# Redesigning a Small Binder for Aminoglycoside 6-Adenylyltransferase, Change by Change

The target is aminoglycoside 6-adenylyltransferase from *Staphylococcus aureus*.

Target sequence: HNYTDFIDKDNVVDNNFSPDDSKYWLKEPYQKLFDECINEFYWVSTYVMKGLWRNQLLYAFDHLNICREMLLLMLAWDKGHLLDYKVNFGKNYKYLTNHMSKSEENNLISTYPTLNSSEIKKSLYKMIIFFDDITKSVSDKCDLIYDGKQYLEVKKYIGFDYIN

Starting binder, the first template: MDRPLTDEEVTELFREALELHREAFPDDGFDPAAAQSLFRYMYDQNLKRGGNPSRSGVREFLFRFFGLD

Computed backbone of the complex, before any changes:
Amino acid sequence: HNYTDFIDKDNVVDNNFSPDDSKYWLKEPYQKLFDECINEFYWVSTYVMKGLWRNQLLYAFDHLNICREMLLLMLAWDKGHLLDYKVNFGKNYKYLTNHMSKSEENNLISTYPTLNSSEIKKSLYKMIIFFDDITKSVSDKCDLIYDGKQYLEVKKYIGFDYIN
Amino acid sequence: MDRPLTDEEVTELFREALELHREAFPDDGFDPAAAQSLFRYMYDQNLKRGGNPSRSGVREFLFRFFGLD
Repeated sequence: HNYTDFIDKDNVVDNNFSPDDSKYWLKEPYQKLFDECINEFYWVSTYVMKGLWRNQLLYAFDHLNICREMLLLMLAWDKGHLLDYKVNFGKNYKYLTNHMSKSEENNLISTYPTLNSSEIKKSLYKMIIFFDDITKSVSDKCDLIYDGKQYLEVKKYIGFDYIN
Repeated sequence: MDRPLTDEEVTELFREALELHREAFPDDGFDPAAAQSLFRYMYDQNLKRGGNPSRSGVREFLFRFFGLD
């Protein structure tokens, strides 16, 4: 968080003001909220794939962005744990990458496709892997139950894994 | 019929929805067995969150599951 300095021409007032932003801090996930994020991600991931199968490019892309919103929330929970959730990630998670390793940031950036079916599909597959990985991390850090079954079932449904 | 459906009745509605889906979207590339397995998992989770287990509720869930709406 940046300090706002006040400067008066006749006097310099150095006021290291740090507004209390605790009301904007991310809340630690509890089981129901965690489950809702997971369900939304995987439910919507099937809509992305249906859109691609049906040549509904804009529909697929819009739903990919919904999947990304759930991925960003899970990432925020993962990074928030290190800070005891005393952190403001900002509107639309604009500060989130400040808390990620370069490798993690690059992984996230790689999920932003050009607007075509092949790149949307590649992005979806990357997101599914990344989301499962981060969800396991949050599950461990926050003592939440994650069985990973929906991840496996969705991969079978969309033809991601060993069927191809 | 507002009563909760039995597992057998839910399975029958799934088969009906699958047939309708195959007629509407023959190019969807999923394996039917994988679809049934995914449906069962997501439907059970929906019930835990208070989803409507009646015939109309299951029909609505299936139409959304297959993207027929």

All structures and effects below were computed, not measured: the effects are likely, but no experiment has verified them.

## 1. Ala35, Phe61 and Arg64

The first mutant carried isoleucine in place of Ala35, isoleucine in place of Phe61 and leucine in place of Arg64. Ala35, on the binder's second helix, packed against the target's Tyr157. Phe61 and Arg64, on the third helix, both lay against the target's Trp43, and the backbone of Arg64 also hydrogen-bonded to the target's Tyr47.

The mutant was predicted to be a far looser binder than the template, which stayed unchanged. The model gave no dependable placement for the mutant, so its new contacts cannot be read. One plausible factor is the loss of an aromatic ring and a positive charge beside Trp43, but the three changes were not separated.

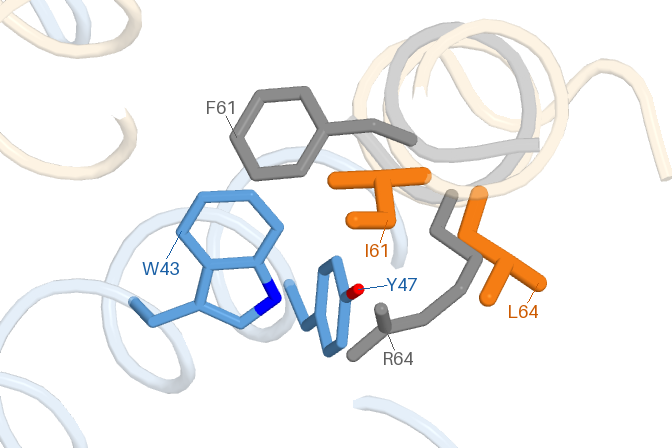
Isoleucine in place of Phe61 and leucine in place of Arg64, near the target's Trp43 and Tyr47; the old side chains are gray, the new ones orange and the target's residues blue. In every panel, a dashed line is a polar contact in that particular model; the text counts only contacts that most of the models share.

## 2. Leu38 and Tyr41

The next mutant had methionine in place of Leu38 and phenylalanine in place of Tyr41, both on the second helix. Leu38 sat against the target's Glu153, Val154 and Tyr157, while Tyr41 covered its Lys149 and Gln150.

Checked in silico, this looked like a large downgrade, and the template was kept. Met38 held its predecessor's contacts and added the target's Thr46; Phe41 kept both of its neighbors. Away from the changes, though, the binder's Phe25 and Asp28 no longer packed on the target's Arg54. Phenylalanine also lacks tyrosine's polar hydroxyl, which may have mattered, but the contacts do not fully explain so large a drop.

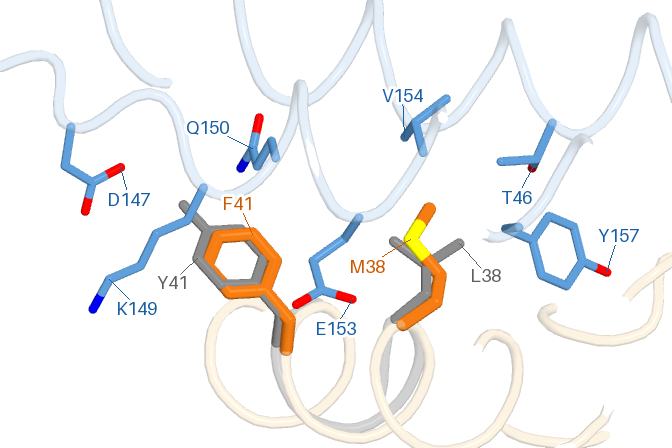
Methionine in place of Leu38 and phenylalanine in place of Tyr41, with the target's Thr46, Asp147, Lys149, Gln150, Glu153, Val154 and Tyr157.

## 3. Arg64 and Phe65

Here tryptophan stood in place of Arg64 and leucine in place of Phe65, neighbors on the third helix. Arg64 packed on the target's Trp43, with its backbone hydrogen-bonded to Tyr47 of the target. The backbone of Phe65 hydrogen-bonded to the target's Lys50.

The mutant was predicted to bind the target far worse, so neither change was kept. Yet both backbone hydrogen bonds survived, Trp64 touched the target's Tyr3, Trp43 and Tyr47, and Leu65 reached Trp43. More contact did not mean a better prediction. The loss of arginine's positive charge may have contributed, though the contacts do not show it.

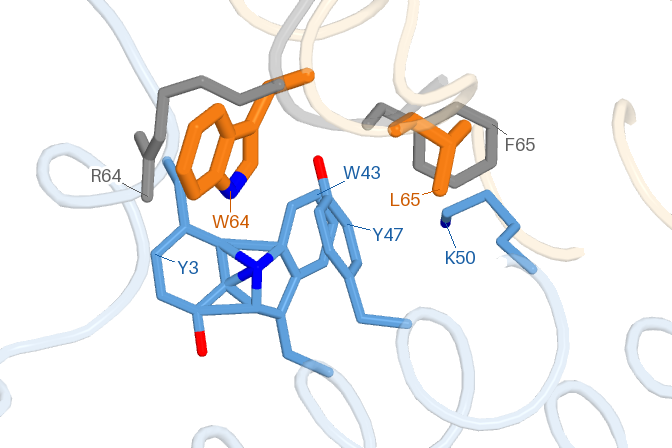
Tryptophan in place of Arg64 and leucine in place of Phe65, with the target's Tyr3, Trp43, Tyr47 and Lys50.

## 4. Asp27, Met42 and Phe66

This mutant combined glutamate in place of Asp27, glutamine in place of Met42 and leucine in place of Phe66. Asp27, in the loop after the first helix, only grazed the target's Trp53. Met42, on the second helix, packed on the target's Tyr42, Trp43 and Gln150. Phe66, on the third helix, offered a backbone hydrogen bond to the target's Arg54.

It was likely a tighter binder than the template, by prediction, and all three changes were carried forward. Glu27 now packed on Trp53 and Arg54 of the target. Gln42 gave up Tyr42 but gained a hydrogen bond to Gln150, a sensible pairing of two polar side chains. Leu66 kept its backbone bond, and the unchanged Phe65 now packed on Trp43. Which change helped most is unknown.

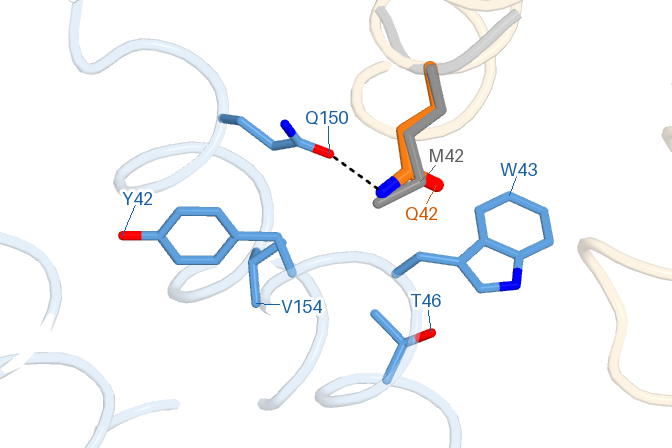
Glutamine in place of Met42, with the target's Tyr42, Trp43, Thr46, Gln150 and Val154.

## 5. Phe25 and Phe30

Two aromatic residues of the same loop were replaced: histidine in place of Phe25 and leucine in place of Phe30. Phe25 packed on the target's Arg54, and Phe30 on its Trp53 and Tyr157.

Checked in silico, the pair looked like an upgrade, and both changes entered the template. His25 still packed on Arg54 and added a hydrogen bond to it, which the greasy phenylalanine side chain could not form. Leu30 kept both of its aromatic neighbors. The new hydrogen bond is a likely contributor, though the changes were tested only together.

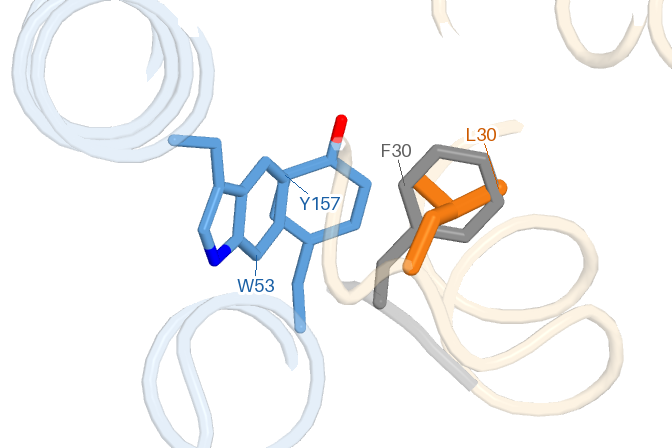
Leucine in place of Phe30, with the target's Trp53 and Tyr157.

## 6. Glu27, Leu38 and Leu66

The next mutant placed phenylalanine in place of Glu27, phenylalanine in place of Leu38 and glutamate in place of Leu66. In the template, Glu27 lay against the target's Arg54, Leu38 against its Glu153, Val154 and Tyr157, and the backbone of Leu66 hydrogen-bonded to Arg54.

The mutant was predicted to bind the target far worse, and the template stood. No reliable pose emerged, so the new contacts are unknown. Losing the negative charge of Glu27 beside the positive Arg54 may have hurt, as may the larger ring at position 38; the test cannot separate them.

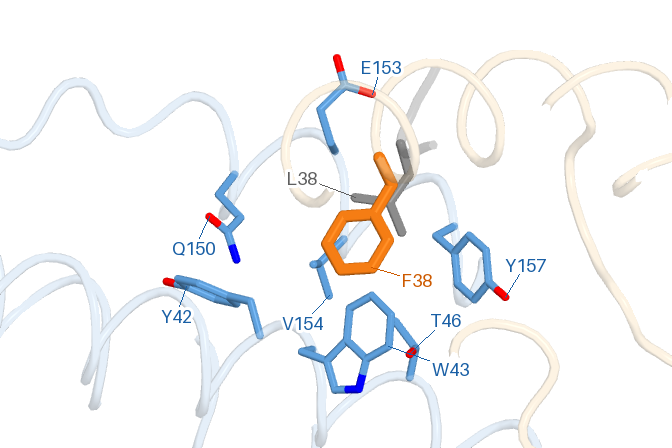
Phenylalanine in place of Leu38, with the target's Tyr42, Trp43, Thr46, Gln150, Glu153, Val154 and Tyr157.

## 7. His21 and Leu30

Asparagine came in place of His21, on the first helix, and histidine in place of Leu30, in the loop. His21 made only marginal contact with the target's Arg54; Leu30 packed on its Trp53 and Tyr157.

The prediction was a likely tighter binder than the template, and both changes were carried forward. Asn21 remained marginal. His30 kept both aromatic neighbors and added a hydrogen bond to Tyr157, while Asp28 lost its packing on Arg54. Combining a ring with a polar group probably suits this spot, and the near-idle position 21 makes His30 the likelier source of the gain, though not a proven one.

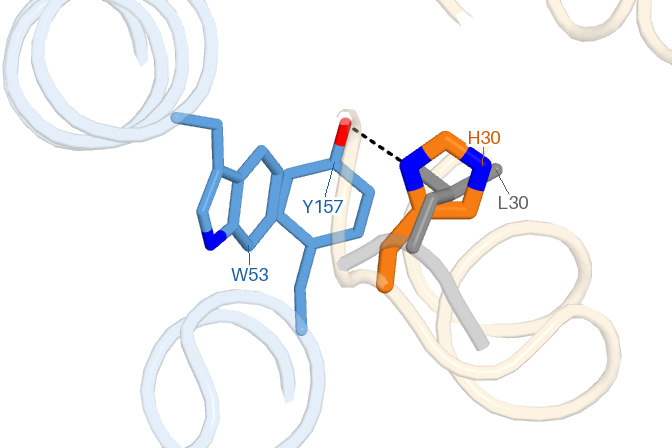
Histidine in place of Leu30, with the target's Trp53 and Tyr157.

## 8. Arg64, Leu66 and Gly67

At the end of the third helix and just beyond it, this mutant had lysine in place of Arg64, glutamate in place of Leu66 and tryptophan in place of Gly67. Arg64 packed on the target's Trp43 and made its backbone bond to Tyr47. Leu66 and Gly67 each offered a backbone hydrogen bond to the target's Arg54.

Checked in silico, it looked like a large downgrade; nothing was kept. Lys64 reproduced the contacts of arginine. Glu66 packed on Tyr47, hydrogen-bonded to Tyr59 and turned its backbone bond to Lys50, while Trp67 moved onto Tyr157. Both backbone bonds to Arg54 were gone, a likely part of the loss.

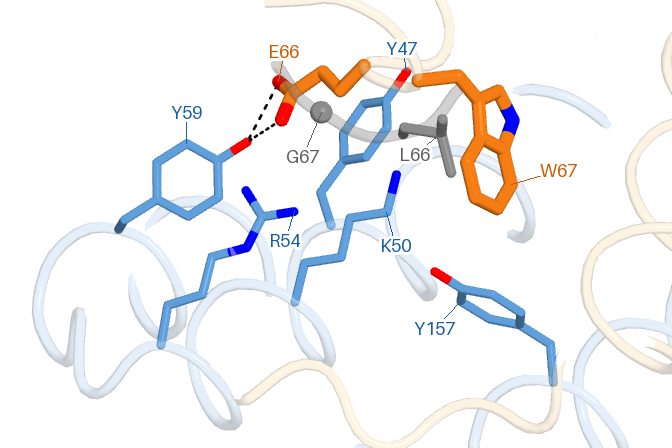
Glutamate in place of Leu66 and tryptophan in place of Gly67, with the target's Tyr47, Lys50, Arg54, Tyr59 and Tyr157.

## 9. His25 and Tyr41

Leucine was placed at two sites, in place of His25 in the loop and in place of Tyr41 on the second helix. His25 packed on the target's Arg54, and Tyr41 on its Lys149 and Gln150.

The mutant was predicted to bind the target far worse, so the template was retained. Leu25 made only slight contact with Arg54, and Glu27 lost its packing there too. Leu41 touched Lys149, Gln150 and Glu153, and the binder's Gln45 gained contacts with Gln150. These gains did not rescue the prediction, perhaps because leucine offers neither ring nor polar group beside Arg54.

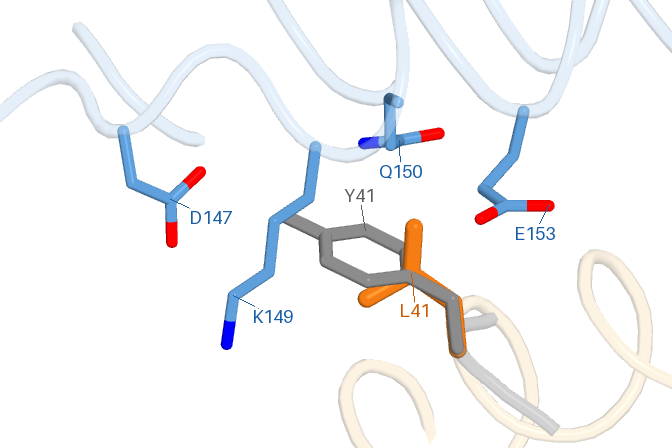
Leucine in place of Tyr41, with the target's Asp147, Lys149, Gln150 and Glu153.

## 10. Asp28 and Leu66

Tryptophan was tried in place of Asp28, in the loop, and in place of Leu66, on the third helix. Asp28 packed on the target's Trp53 and formed a salt bridge with its Arg54; the backbone of Leu66 hydrogen-bonded to Arg54.

This mutant was likely a much looser binder than the template, by prediction, and was dropped. Trp28 packed on Arg54 but lost the salt bridge and the contact with Trp53. His25 and Glu27 also came away from Arg54, although the backbone bond at position 66 remained. An uncharged ring probably could not replace aspartate's charge pairing.

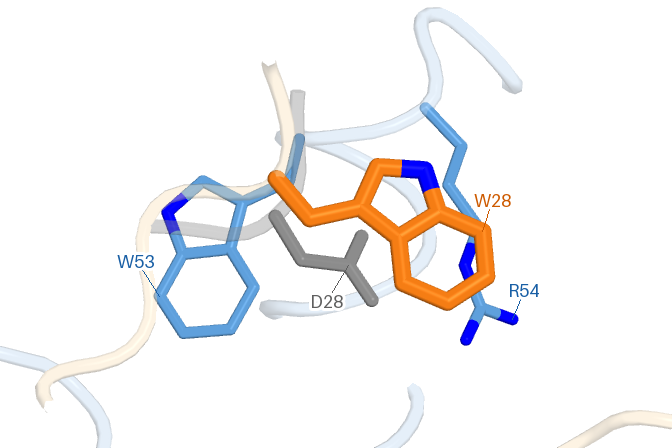
Tryptophan in place of Asp28, with the target's Trp53 and Arg54.

## 11. Glu27, Asp28 and Gln45

Now leucine stood in place of Glu27, alanine in place of Asp28 and leucine in place of Gln45. Glu27 packed on the target's Trp53 and Arg54, Asp28 packed on Trp53 and held the salt bridge with Arg54, and Gln45, on the second helix, hydrogen-bonded to the target's Asn39.

Checked in silico, this looked like a large downgrade, and the template was unchanged. Leu27 kept only Trp53, Ala28 merely grazed Tyr157, and Leu45 lost its hydrogen bond. New packing by His25 on Lys50 and Pro26 on Trp53 did not compensate, and His30 lost its packing on Tyr157. Removing two negative charges near Arg54 is the likeliest weakness.

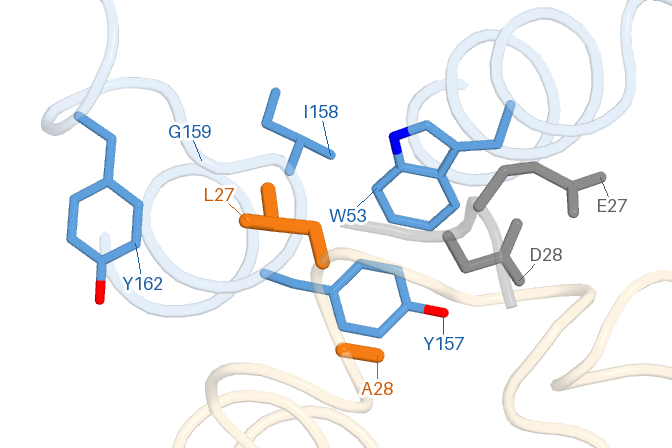
Leucine in place of Glu27 and alanine in place of Asp28, with the old binder laid onto the new pose and the target's Trp53, Tyr157, Ile158, Gly159 and Tyr162.

## 12. Asn21, Ala35 and Arg49

This mutant had glutamate in place of Asn21, leucine in place of Ala35 and lysine in place of Arg49. Asn21 and Arg49 made only fringe contacts, with the target's Arg54 and Asn39 respectively. Ala35 packed on its Tyr157.

The mutant was predicted to bind the target worse, and the template stayed. All three new residues kept their old neighbors, but the binder's Gln42 lost its hydrogen bond to Gln150. The bulkier Leu35 may have disturbed the fit, though the contacts do not settle it.

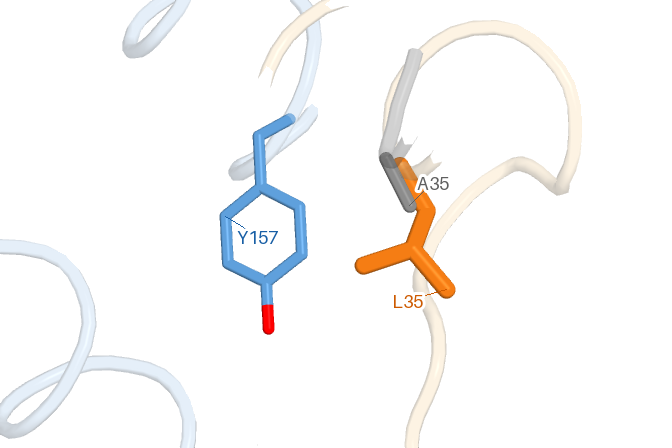
Leucine in place of Ala35, with the target's Tyr157.

## 13. His25 and Ser37

Tyrosine came in place of His25, in the loop, and lysine in place of Ser37, on the second helix. His25 packed on the target's Arg54; Ser37 hydrogen-bonded to its Glu153.

The mutant was predicted to be about on par with the template, which was kept. Tyr25 still packed on Arg54. Lys37 packed on Glu153, an opposite charge, but also came close to the positively charged Lys156, so attraction and repulsion may have roughly cancelled.

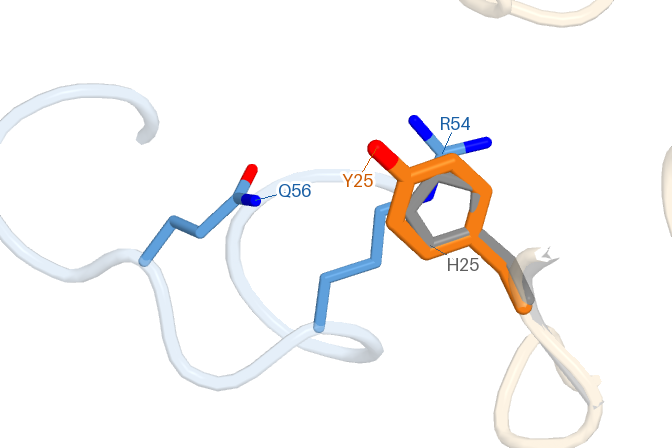
Tyrosine in place of His25, with the target's Arg54 and Gln56.

## 14. Glu19, Phe63 and Gly67

The changes here were alanine in place of Glu19 on the first helix, arginine in place of Phe63 on the third, and aspartate in place of Gly67 just after it. Glu19 and Phe63 had no steady contact with the target. Gly67 gave a backbone hydrogen bond to its Arg54.

Checked in silico, the mutant looked like an upgrade, and all three changes joined the template. Ala19 and Arg63 still made no steady contact. Asp67 kept the backbone bond, added a salt bridge with Arg54 and a hydrogen bond to Tyr59, and packed on Tyr47 and Tyr59. Its negative charge suits Arg54 and probably helped, but the other changes cannot be ruled out.

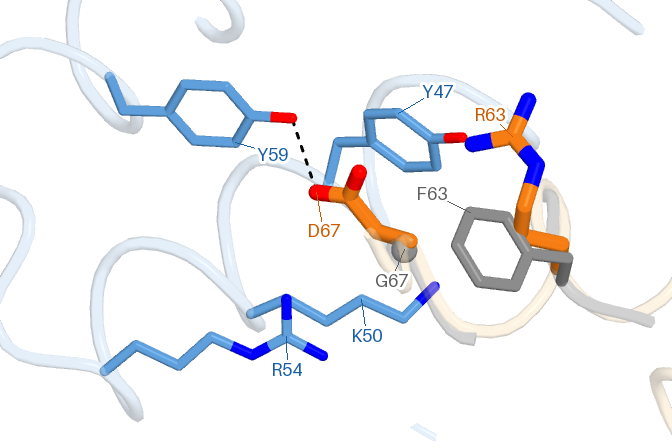
Aspartate in place of Gly67 and arginine in place of Phe63, with the target's Tyr47, Lys50, Arg54 and Tyr59.

## 15. His25, Glu27 and Arg49

Aspartate was placed in place of His25, phenylalanine in place of Glu27 and leucine in place of Arg49. The two loop residues, His25 and Glu27, packed on the target's Arg54, while Arg49 on the second helix made slight contact with its Asn39.

The mutant was predicted to bind the target far worse, and none of its changes was kept. Asp25 did form a salt bridge with Arg54, but Phe27 only brushed Trp53, and His30 lost its hydrogen bond to Tyr157. Leu49 stayed marginal. Moving the negative charge from position 27 to 25 was evidently not an even trade, though the contacts leave the size of the drop unexplained.

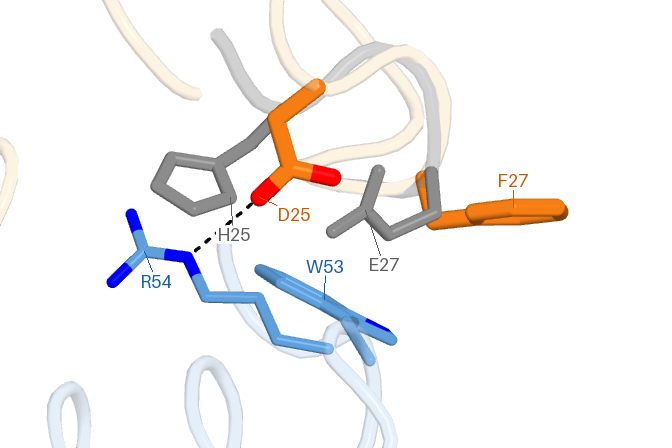
Aspartate in place of His25 and phenylalanine in place of Glu27, with the target's Trp53 and Arg54.

## 16. His25, Glu27 and Leu38

The mutant combined asparagine in place of His25, alanine in place of Glu27 and arginine in place of Leu38. His25 and Glu27 packed on the target's Arg54, and Leu38 on its Glu153, Val154 and Tyr157.

It was likely a far looser binder than the template, by prediction, and was set aside. The model found no trustworthy pose, so the new contacts are unknown. Putting a charged side chain where leucine met Val154 and Tyr157 may have been costly, but the loop changes could share the blame.

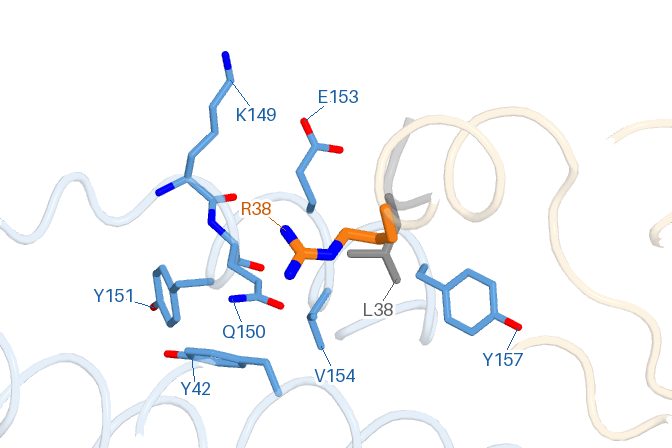
Arginine in place of Leu38, laid onto the earlier design's pose, with the target's Tyr42, Lys149, Gln150, Tyr151, Glu153, Val154 and Tyr157.

The overall best was therefore the template formed in the fourteenth trial, predicted to bind far better than the starting design.

Final design: MDRPLTDEEVTELFREALALNREAHPEDGHDPAAAQSLFRYQYDQNLKRGGNPSRSGVREFLRRFLDLD

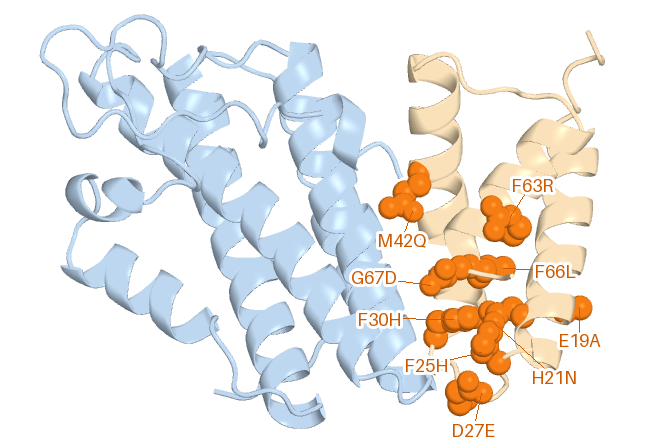
The whole final complex, with the target in pale blue, the binder in pale orange and the side chains that differ from the start as orange spheres.

## What this target wants from a binder

The predictions favor a binder that surrounds the target's Arg54 with negative charge. Asp28 and Asp67 form salt bridges with it, and Glu27 packs against it. Every mutant that replaced Glu27 or Asp28 with an uncharged residue was predicted far worse, always alongside other changes. Position 25 accepted histidine, and tyrosine looked equivalent in its one paired test; leucine, aspartate and asparagine appeared only in mutants that fared far worse.

Against the target's Trp53 and Tyr157, position 30 favors a side chain that can pack, with histidine adding a hydrogen bond. On the second helix, the predictions favor small Ala35, greasy Leu38 and Tyr41, with polar Gln42 reaching the target's Gln150. Larger residues at 35, and every replacement tried at 38 or 41, came in mutants predicted to be worse.

On the third helix, Phe61, Arg64 and Phe65 gather around the target's Trp43 and are best left alone, since the mutants that altered them all fell far behind. Leu66 is preferable to glutamate or tryptophan there, and aspartate to tryptophan at 67. Because nearly every lesson comes from combined changes, each is a lead to test singly. The broadest caution is that added contacts, or even a new salt bridge, did not guarantee a better prediction.